Student: What is the target, and where does the binder sit?

Tutor: It is a Tsi6 domain-containing protein, possibly just one domain of it. The site is mostly helical, with nonpolar side chains beside acidic ones.

Student: The target sequence is: MIKLNNLSTDLKHVTVEYLDIVNYEIARENICGYIFLLSRLSKDAEPTEKMQMESKVQDLIYYRDNLQIEDKDNIQKVLNTLIPEYQAEQNNQTAKKN

The starting design, a 79-residue minibinder, is: MDPKLQKLLEKHWEATANKPGGADNLYRLLAKNVPPTESVFEQMKAFLEEKAKDPKYRRFSERQLRRLERVWEYVKKYQ

Modelled complex:
Amino acid sequence: MIKLNNLSTDLKHVTVEYLDIVNYEIARENICGYIFLLSRLSKDAEPTEKMQMESKVQDLIYYRDNLQIEDKDNIQKVLNTLIPEYQAEQNNQTAKKN
Amino acid sequence: MDPKLQKLLEKHWEATANKPGGADNLYRLLAKNVPPTESVFEQMKAFLEEKAKDPKYRRFSERQLRRLERVWEYVKKYQ
Repeated sequence: MIKLNNLSTDLKHVTVEYLDIVNYEIARENICGYIFLLSRLSKDAEPTEKMQMESKVQDLIYYRDNLQIEDKDNIQKVLNTLIPEYQAEQNNQTAKKN
Repeated sequence: MDPKLQKLLEKHWEATANKPGGADNLYRLLAKNVPPTESVFEQMKAFLEEKAKDPKYRRFSERQLRRLERVWEYVKKYQ
């Protein structure tokens, strides 16, 4: 679970370059996709699993909304960890439906 | 449109359009190869608008247009 206390608190000395802007957009778009996927799956989940998914959706919304473009380390964590997690869940759902 | 930019956009389009992770790869490749100028963004916008006319690529292209606008807003803020 990604927590807010893992976000950087002092970003005023960070230079933002074009590639950083692109990575930030990629990160936010994929967080949005993961939110959408989990929201859709939660509708059909058993009560305990549904509650866990809804909690994660809320955490993802908060993380997306508070992720700063200057926070290069956390943007990289999204690209390297969260996006693969999202892709794995997408693949798992495809395998279940086959 | 600048013929070099057109050729670059077509090259990356063929490699990325409607492929898994393609949208993300398109923007990373372009960010490494072209400067973030207003002229470049206007030409990229025109390229994507033309691609959106093909129903096969309409959803992908429109999604990229919205992303392009967001990227440009940030570029203007941090230039």

How does it meet the target?

Tutor: Binder helices 2, 3 and 4 and a loop meet a stretch of the target from V16 to N30, along with target loop residues I69 and E70. All structures and binding effects here are computed estimates, untested by experiment.

Student: Each variant builds on the current lead, initially the starting design. What do F41→L and V75→P do in the binder?

Tutor: The variant ranks far worse. F41 in helix 3 and V75 in helix 4 both rest against target Y18 in the lead, whereas the variant has no reliable predicted placement. Proline may disrupt the helix, and leucine gives up an aromatic ring.

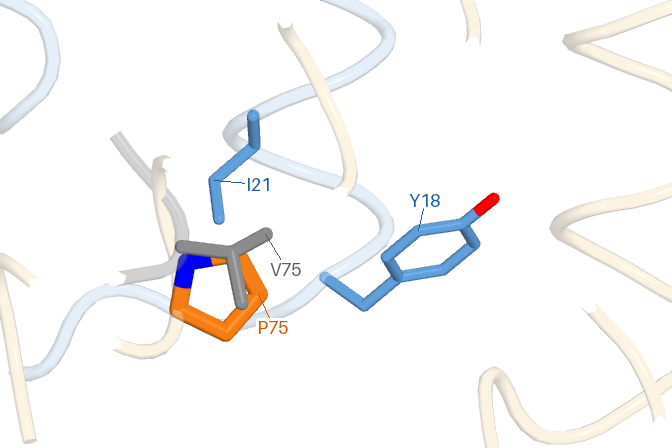
V75→P near target Y18 and I21, with the old side chain gray, the new one orange and target residues blue. These views use one predicted model apiece and draw its polar contacts as dashes; only those that persist from model to model count as bonds in the text.

Student: What about R70→K with Y78→M, in helix 4?

Tutor: That ranks worse. Lysine still touches target E25 but loses arginine's salt bridges to E25 and E29. Methionine keeps target V16, trades I69 for I21, and lacks tyrosine's hydrogen bond to E70. Either polar loss could matter.

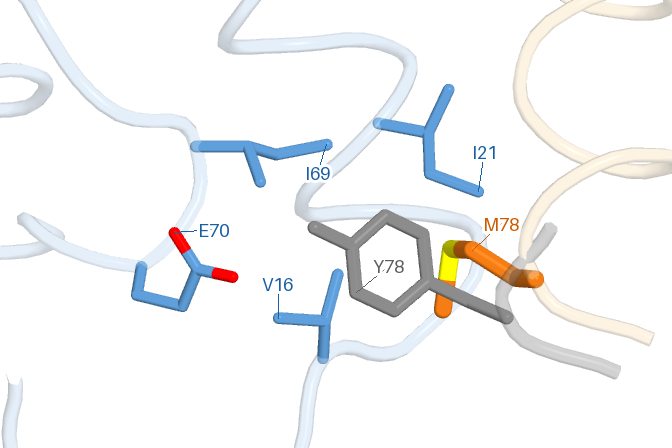
Y78→M with target V16, I21, I69 and E70.

Student: And D24→Q in helix 2 with Y74→F?

Tutor: The calculation disfavors them, and the binder sits differently. D24 touches target I26 and hydrogen-bonds to N30, while glutamine meets I21 instead. Y74 lies against target I21, Y24 and I69, but phenylalanine finds no stable contact. With the whole pose changed, I cannot blame the missing hydroxyl alone.

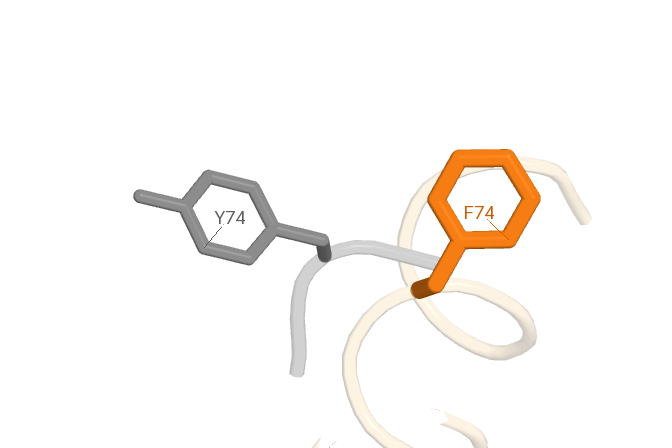
Y74→F, with the old binder overlaid on the new pose.

Student: Suppose the binder takes R28→L and R67→Q?

Tutor: It underperforms in silico. Leucine in helix 2 keeps target I26 and adds V22, though binder D24 loses I26. Glutamine in helix 4 still touches target E29 but cannot form arginine's salt bridge, which may outweigh the added nonpolar contact.

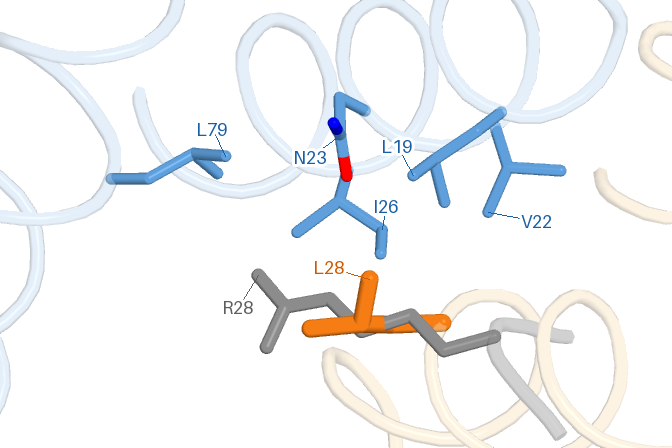
Binder R28→L with target L19, V22, N23, I26 and L79.

Student: How do Y27→M and R70→Y fare?

Tutor: They rank far better, and this variant becomes the current lead. In helix 2, Y27 only grazes target V22, whereas flexible methionine settles against it. Y70 keeps contact with target E25 and replaces the salt bridges with a hydrogen bond to target R28. Binder K32 gains target L19, although A31 loses V22 and D24 now lies near the like-charged E29. Better nonpolar fit may explain the gain, but neither substitution is isolated.

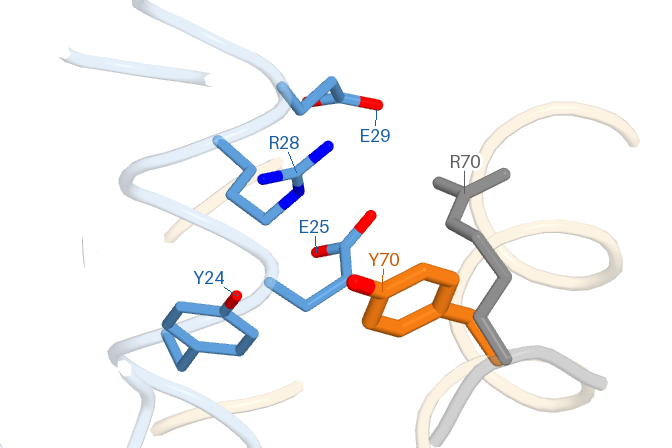
R70→Y with target Y24, E25, R28 and E29.

Student: From that lead, what about D24→N and Y70→R?

Tutor: The ranking is essentially unchanged, so the lead stays. Asparagine preserves the contacts with target I26 and N30 without a negative charge near E29. Arginine regains its salt bridges to target E25 and E29, but the hydrogen bond to target R28 goes, and binder R67 loses E25. These changes may offset each other.

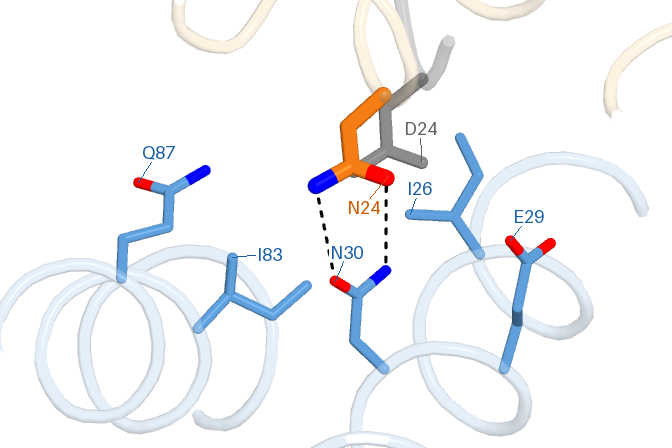
D24→N with target I26, E29, N30, I83 and Q87.

Student: What happens with A31→L and Y74→H?

Tutor: The design ranks far worse. In helix 2, A31 touches target Y18 and L19, while leucine touches Y18 and V22. Histidine retains only target I21, losing Y24 and I69, and binder V71 loses Y18. Crowding at 31 and reduced coverage at 74 are both plausible causes.

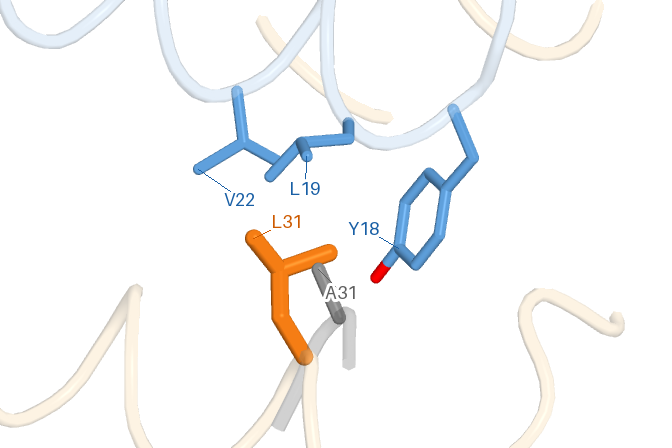
A31→L with target Y18, L19 and V22.

Student: And Y70→D with Y78→R?

Tutor: The calculation strongly disfavors that pair. Aspartate loses the hydrogen bond to target R28 and puts a negative charge beside E25, probably causing repulsion. Arginine keeps target V16 but loses tyrosine's contact with I69 and hydrogen bond to E70.

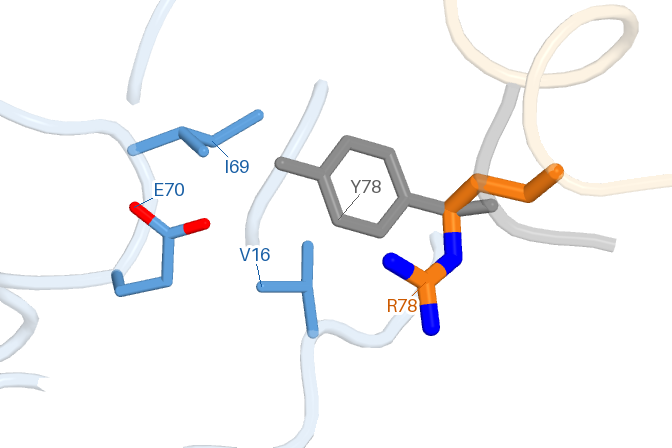
Y78→R with target V16, I69 and E70.

Student: How about P36→V, in the loop, with Y74→V?

Tutor: It underperforms by a wide margin. V36 touches target Y18 as proline does, but V74 reaches only I21, giving up Y24 and I69. Binder Y70 also loses its hydrogen bond. Valine seems too small to replace the ring at 74, though a looser loop could contribute.

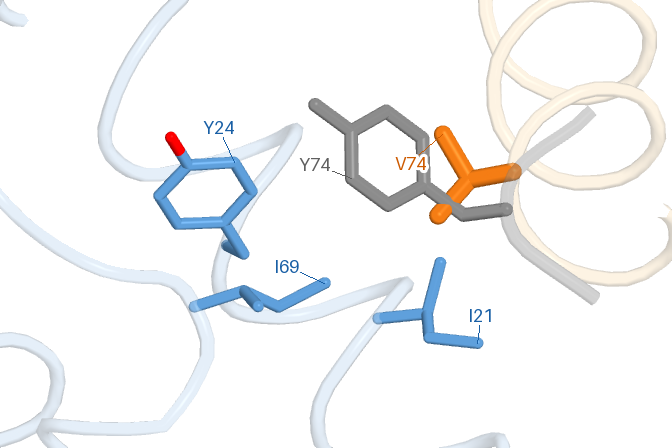
Y74→V with target I21, Y24 and I69.

Student: What do D24→T and M44→H give?

Tutor: A far worse ranking. Threonine keeps target I26 and removes the charge near E29, but misses the hydrogen bond to N30. M44 in helix 3 only brushes target Y18, and histidine makes no lasting contact. Binder Y70 loses its hydrogen bond too. Histidine might also disturb the binder's own packing.

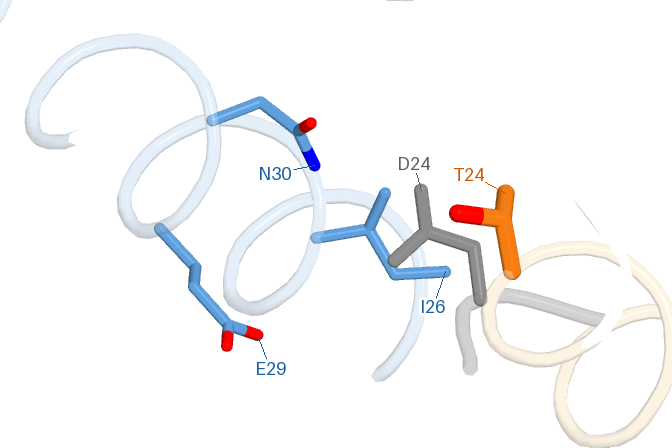
D24→T with target I26, E29 and N30.

Student: What about D24→N with V71→L?

Tutor: This outperforms the lead in silico and replaces it. Asparagine again keeps target I26 and N30 while removing the charge near E29. Leucine in helix 4 keeps valine's contacts with target I21, V22 and E25, but not Y18. Binder M27 loses V22, K32 loses L19, and Y70 loses its hydrogen bond. Less repulsion or a snugger leucine may help, though the contacts alone do not explain the gain.

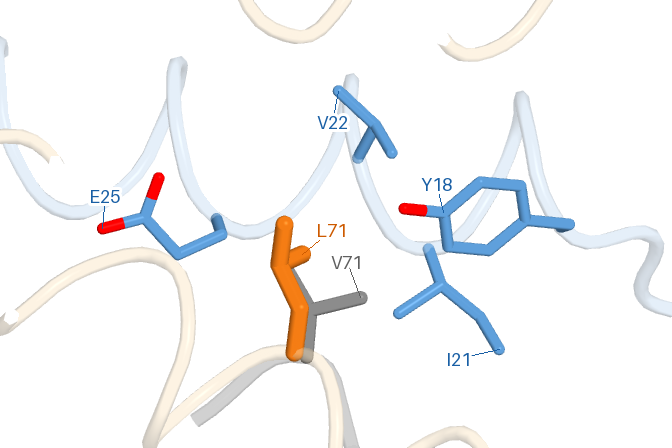
V71→L with target Y18, I21, V22 and E25.

Student: With N24 and L71 carried forward, how do M44→I and Y70→F compare?

Tutor: They rank worse. Isoleucine loses methionine's marginal contact with target Y18, while phenylalanine touches E25 just as tyrosine does. Binder R28 loses a hydrogen bond to target N23 and R67 its salt bridge to E29, although Y78 regains a hydrogen bond to E70. The cost may be indirect.

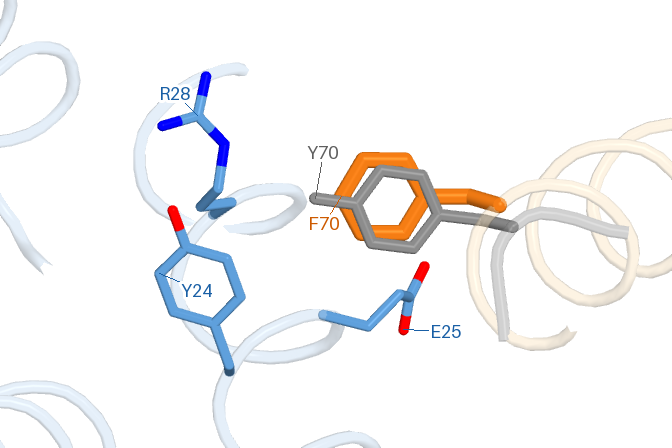
Y70→F with target Y24, E25 and R28.

Student: And P36→V with F41→I?

Tutor: The variant is heavily disfavored. Both original residues lie against target Y18, and neither replacement holds a contact. The binder shifts, with A31 losing target Y18, L71 losing E25 and Y74 losing Y24. The rings around Y18 may help set the binder's position.

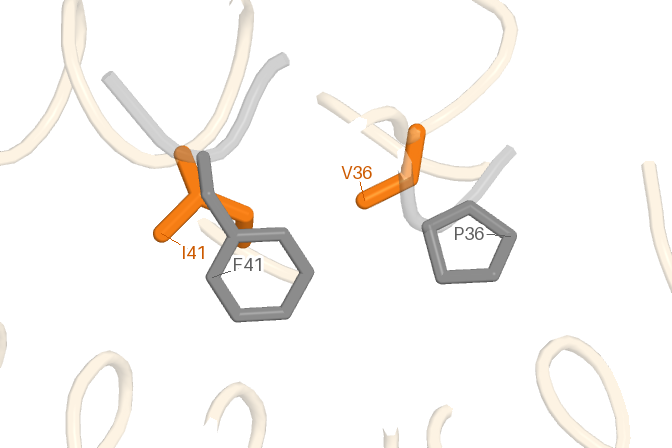
P36→V and F41→I, with the old binder overlaid on the new pose.

Student: What of T37→D in the loop and E42→L in helix 3?

Tutor: They rank far worse, and the prediction cannot place the binder reliably. Neither original residue consistently touches the target, so lost direct contacts offer no explanation. An effect on the binder's local fold is possible.

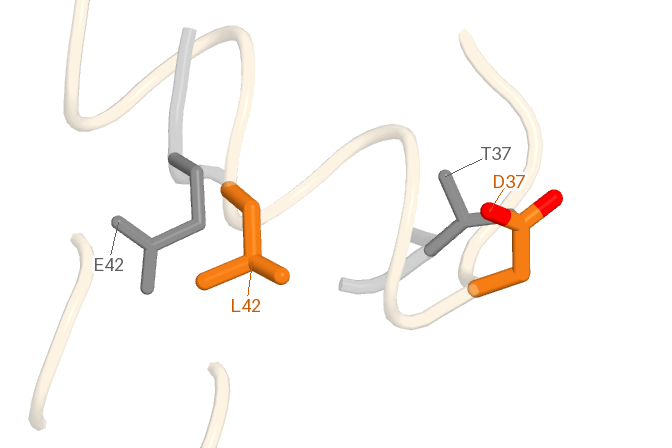
T37→D and E42→L in the binder.

Student: And T37→D with R59→E in helix 4?

Tutor: This also underperforms badly. Neither position holds a target contact before or after. Elsewhere, binder R28 loses its hydrogen bond to target N23 and R67 its salt bridge to E29, though M27 gains I26. Added negative charge may suit this acidic site poorly, but that is uncertain.

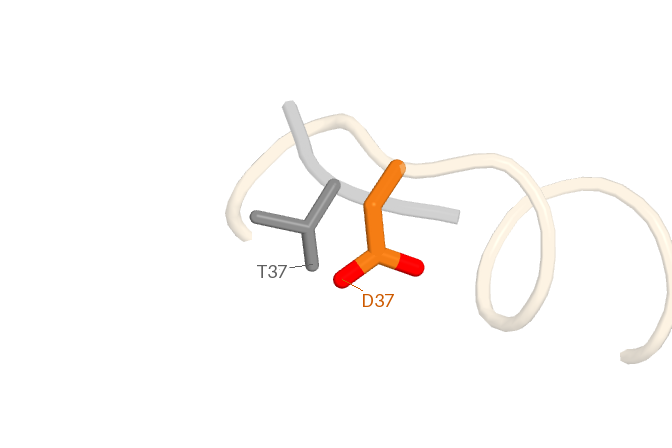
T37→D in the binder.

Student: How does R67→H with L71→F do?

Tutor: It ranks far worse. R67 forms salt bridges with target E25 and E29, and L71 sits against I21, V22 and E25. Neither replacement keeps a stable contact. The pose moves, and binder N24 loses its hydrogen bond to target N30. Histidine is shorter and mostly neutral, while phenylalanine may be too bulky.

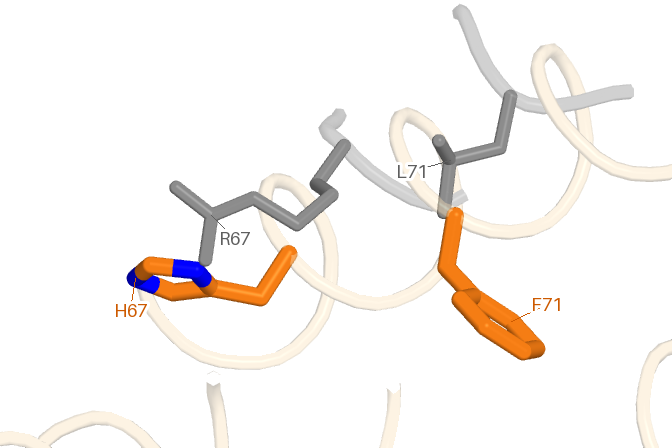
L71→F and R67→H, with the old binder overlaid on the new pose.

Student: What about Y74→E and Y78→R?

Tutor: The calculation disfavors them. Glutamate keeps only target I21, losing Y24 and I69. Arginine keeps target I21 and I69 but loses V16, and binder L71 loses E25. Flexible, charged side chains probably cover this largely nonpolar patch less well than rings do.

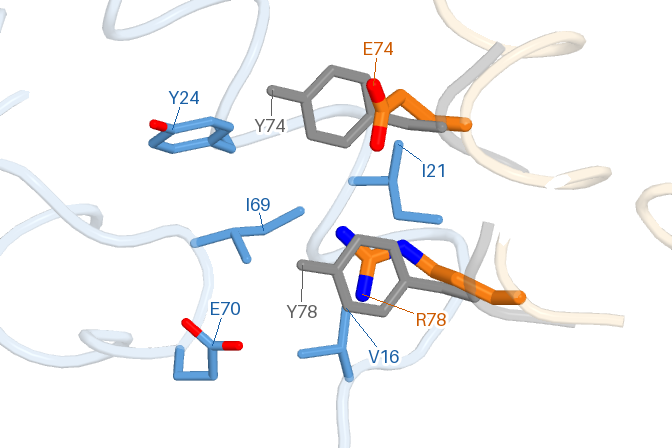
Y78→R and Y74→E with target V16, I21, Y24, I69 and E70.

Student: And R67→E with L71→Q?

Tutor: That variant ranks far worse. Glutamate replaces the salt bridges to target E25 and E29 with a like charge near E29. Glutamine keeps target I21 and V22, loses E25 and hydrogen-bonds to Y18. That bond apparently cannot offset the charge reversal, the polar group among nonpolar neighbors, or both.

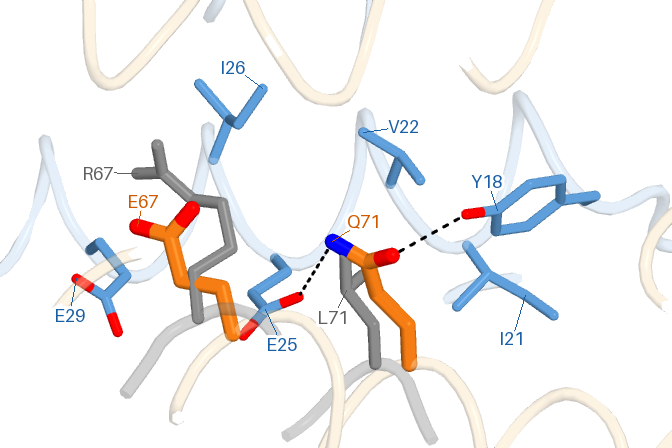
L71→Q and R67→E with target Y18, I21, V22, E25, I26 and E29.

Student: What do N24→V and R63→N do?

Tutor: They underperform greatly, leaving no dependable pose. In the lead, N24 touches target I26 and hydrogen-bonds to N30, while R63 in helix 4 forms a salt bridge with E29. Valine's side chain cannot hydrogen-bond and asparagine has no charge, so this end of the interface may lose its anchoring.

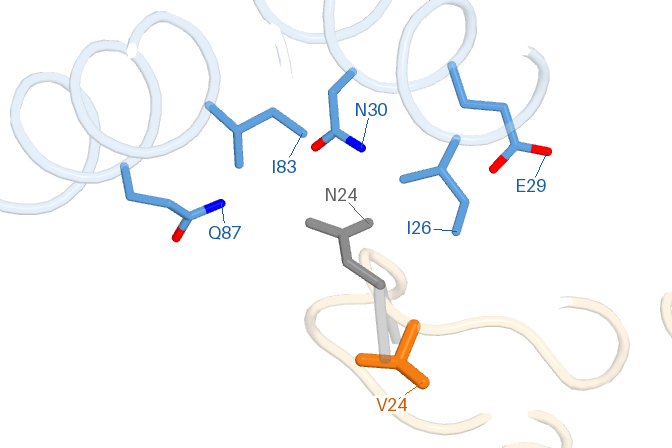
N24→V with target I26, E29, N30, I83 and Q87.

Student: Which design comes out best overall?

Tutor: The one carrying D24→N, Y27→M, R70→Y and V71→L. It ranks far better than the start, with a confidently predicted interface.

Its sequence is: MDPKLQKLLEKHWEATANKPGGANNLMRLLAKNVPPTESVFEQMKAFLEEKAKDPKYRRFSERQLRRLEYLWEYVKKYQ

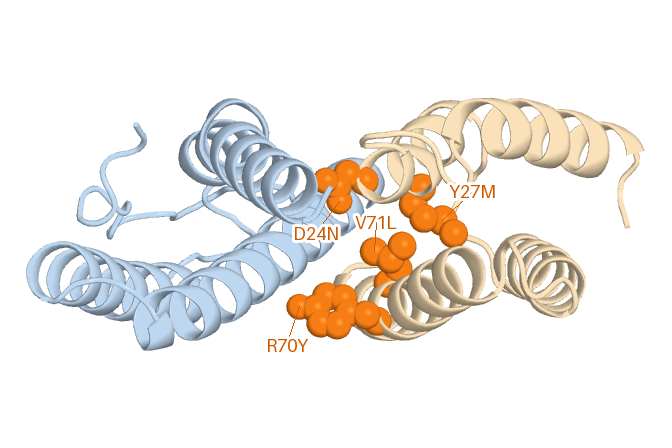
The final complex, with the target pale blue, the binder pale orange and side chains that differ from the start as orange spheres.

Student: So what does this target want from a binder?

Tutor: The predictions favor nonpolar coverage beside well-placed polar partners, though paired substitutions leave individual roles uncertain. Binder A31, P36, F41 and V75 surround target Y18. Leucine at 71 meets target I21 and V22, and tyrosines at 74 and 78 together cover V16, I21, Y24 and I69. Methionine at 27 belongs to the favored combination, although its contact with target V22 does not persist.

For the acidic target pair E25 and E29, the predictions favor binder arginines at 63 and 67, with tyrosine or possibly arginine at 70. Around target I26, they favor a neutral hydrogen-bonding N24 facing N30, and binder R28 reaching N23.

They disfavor variants that put acidic residues at binder 67 or 70, replace either tyrosine at 74 or 78, insert proline at 75, or add bulk at 31 or a ring at 71. Variants with aspartate at 37 also rank poorly, so even positions without direct contacts call for care.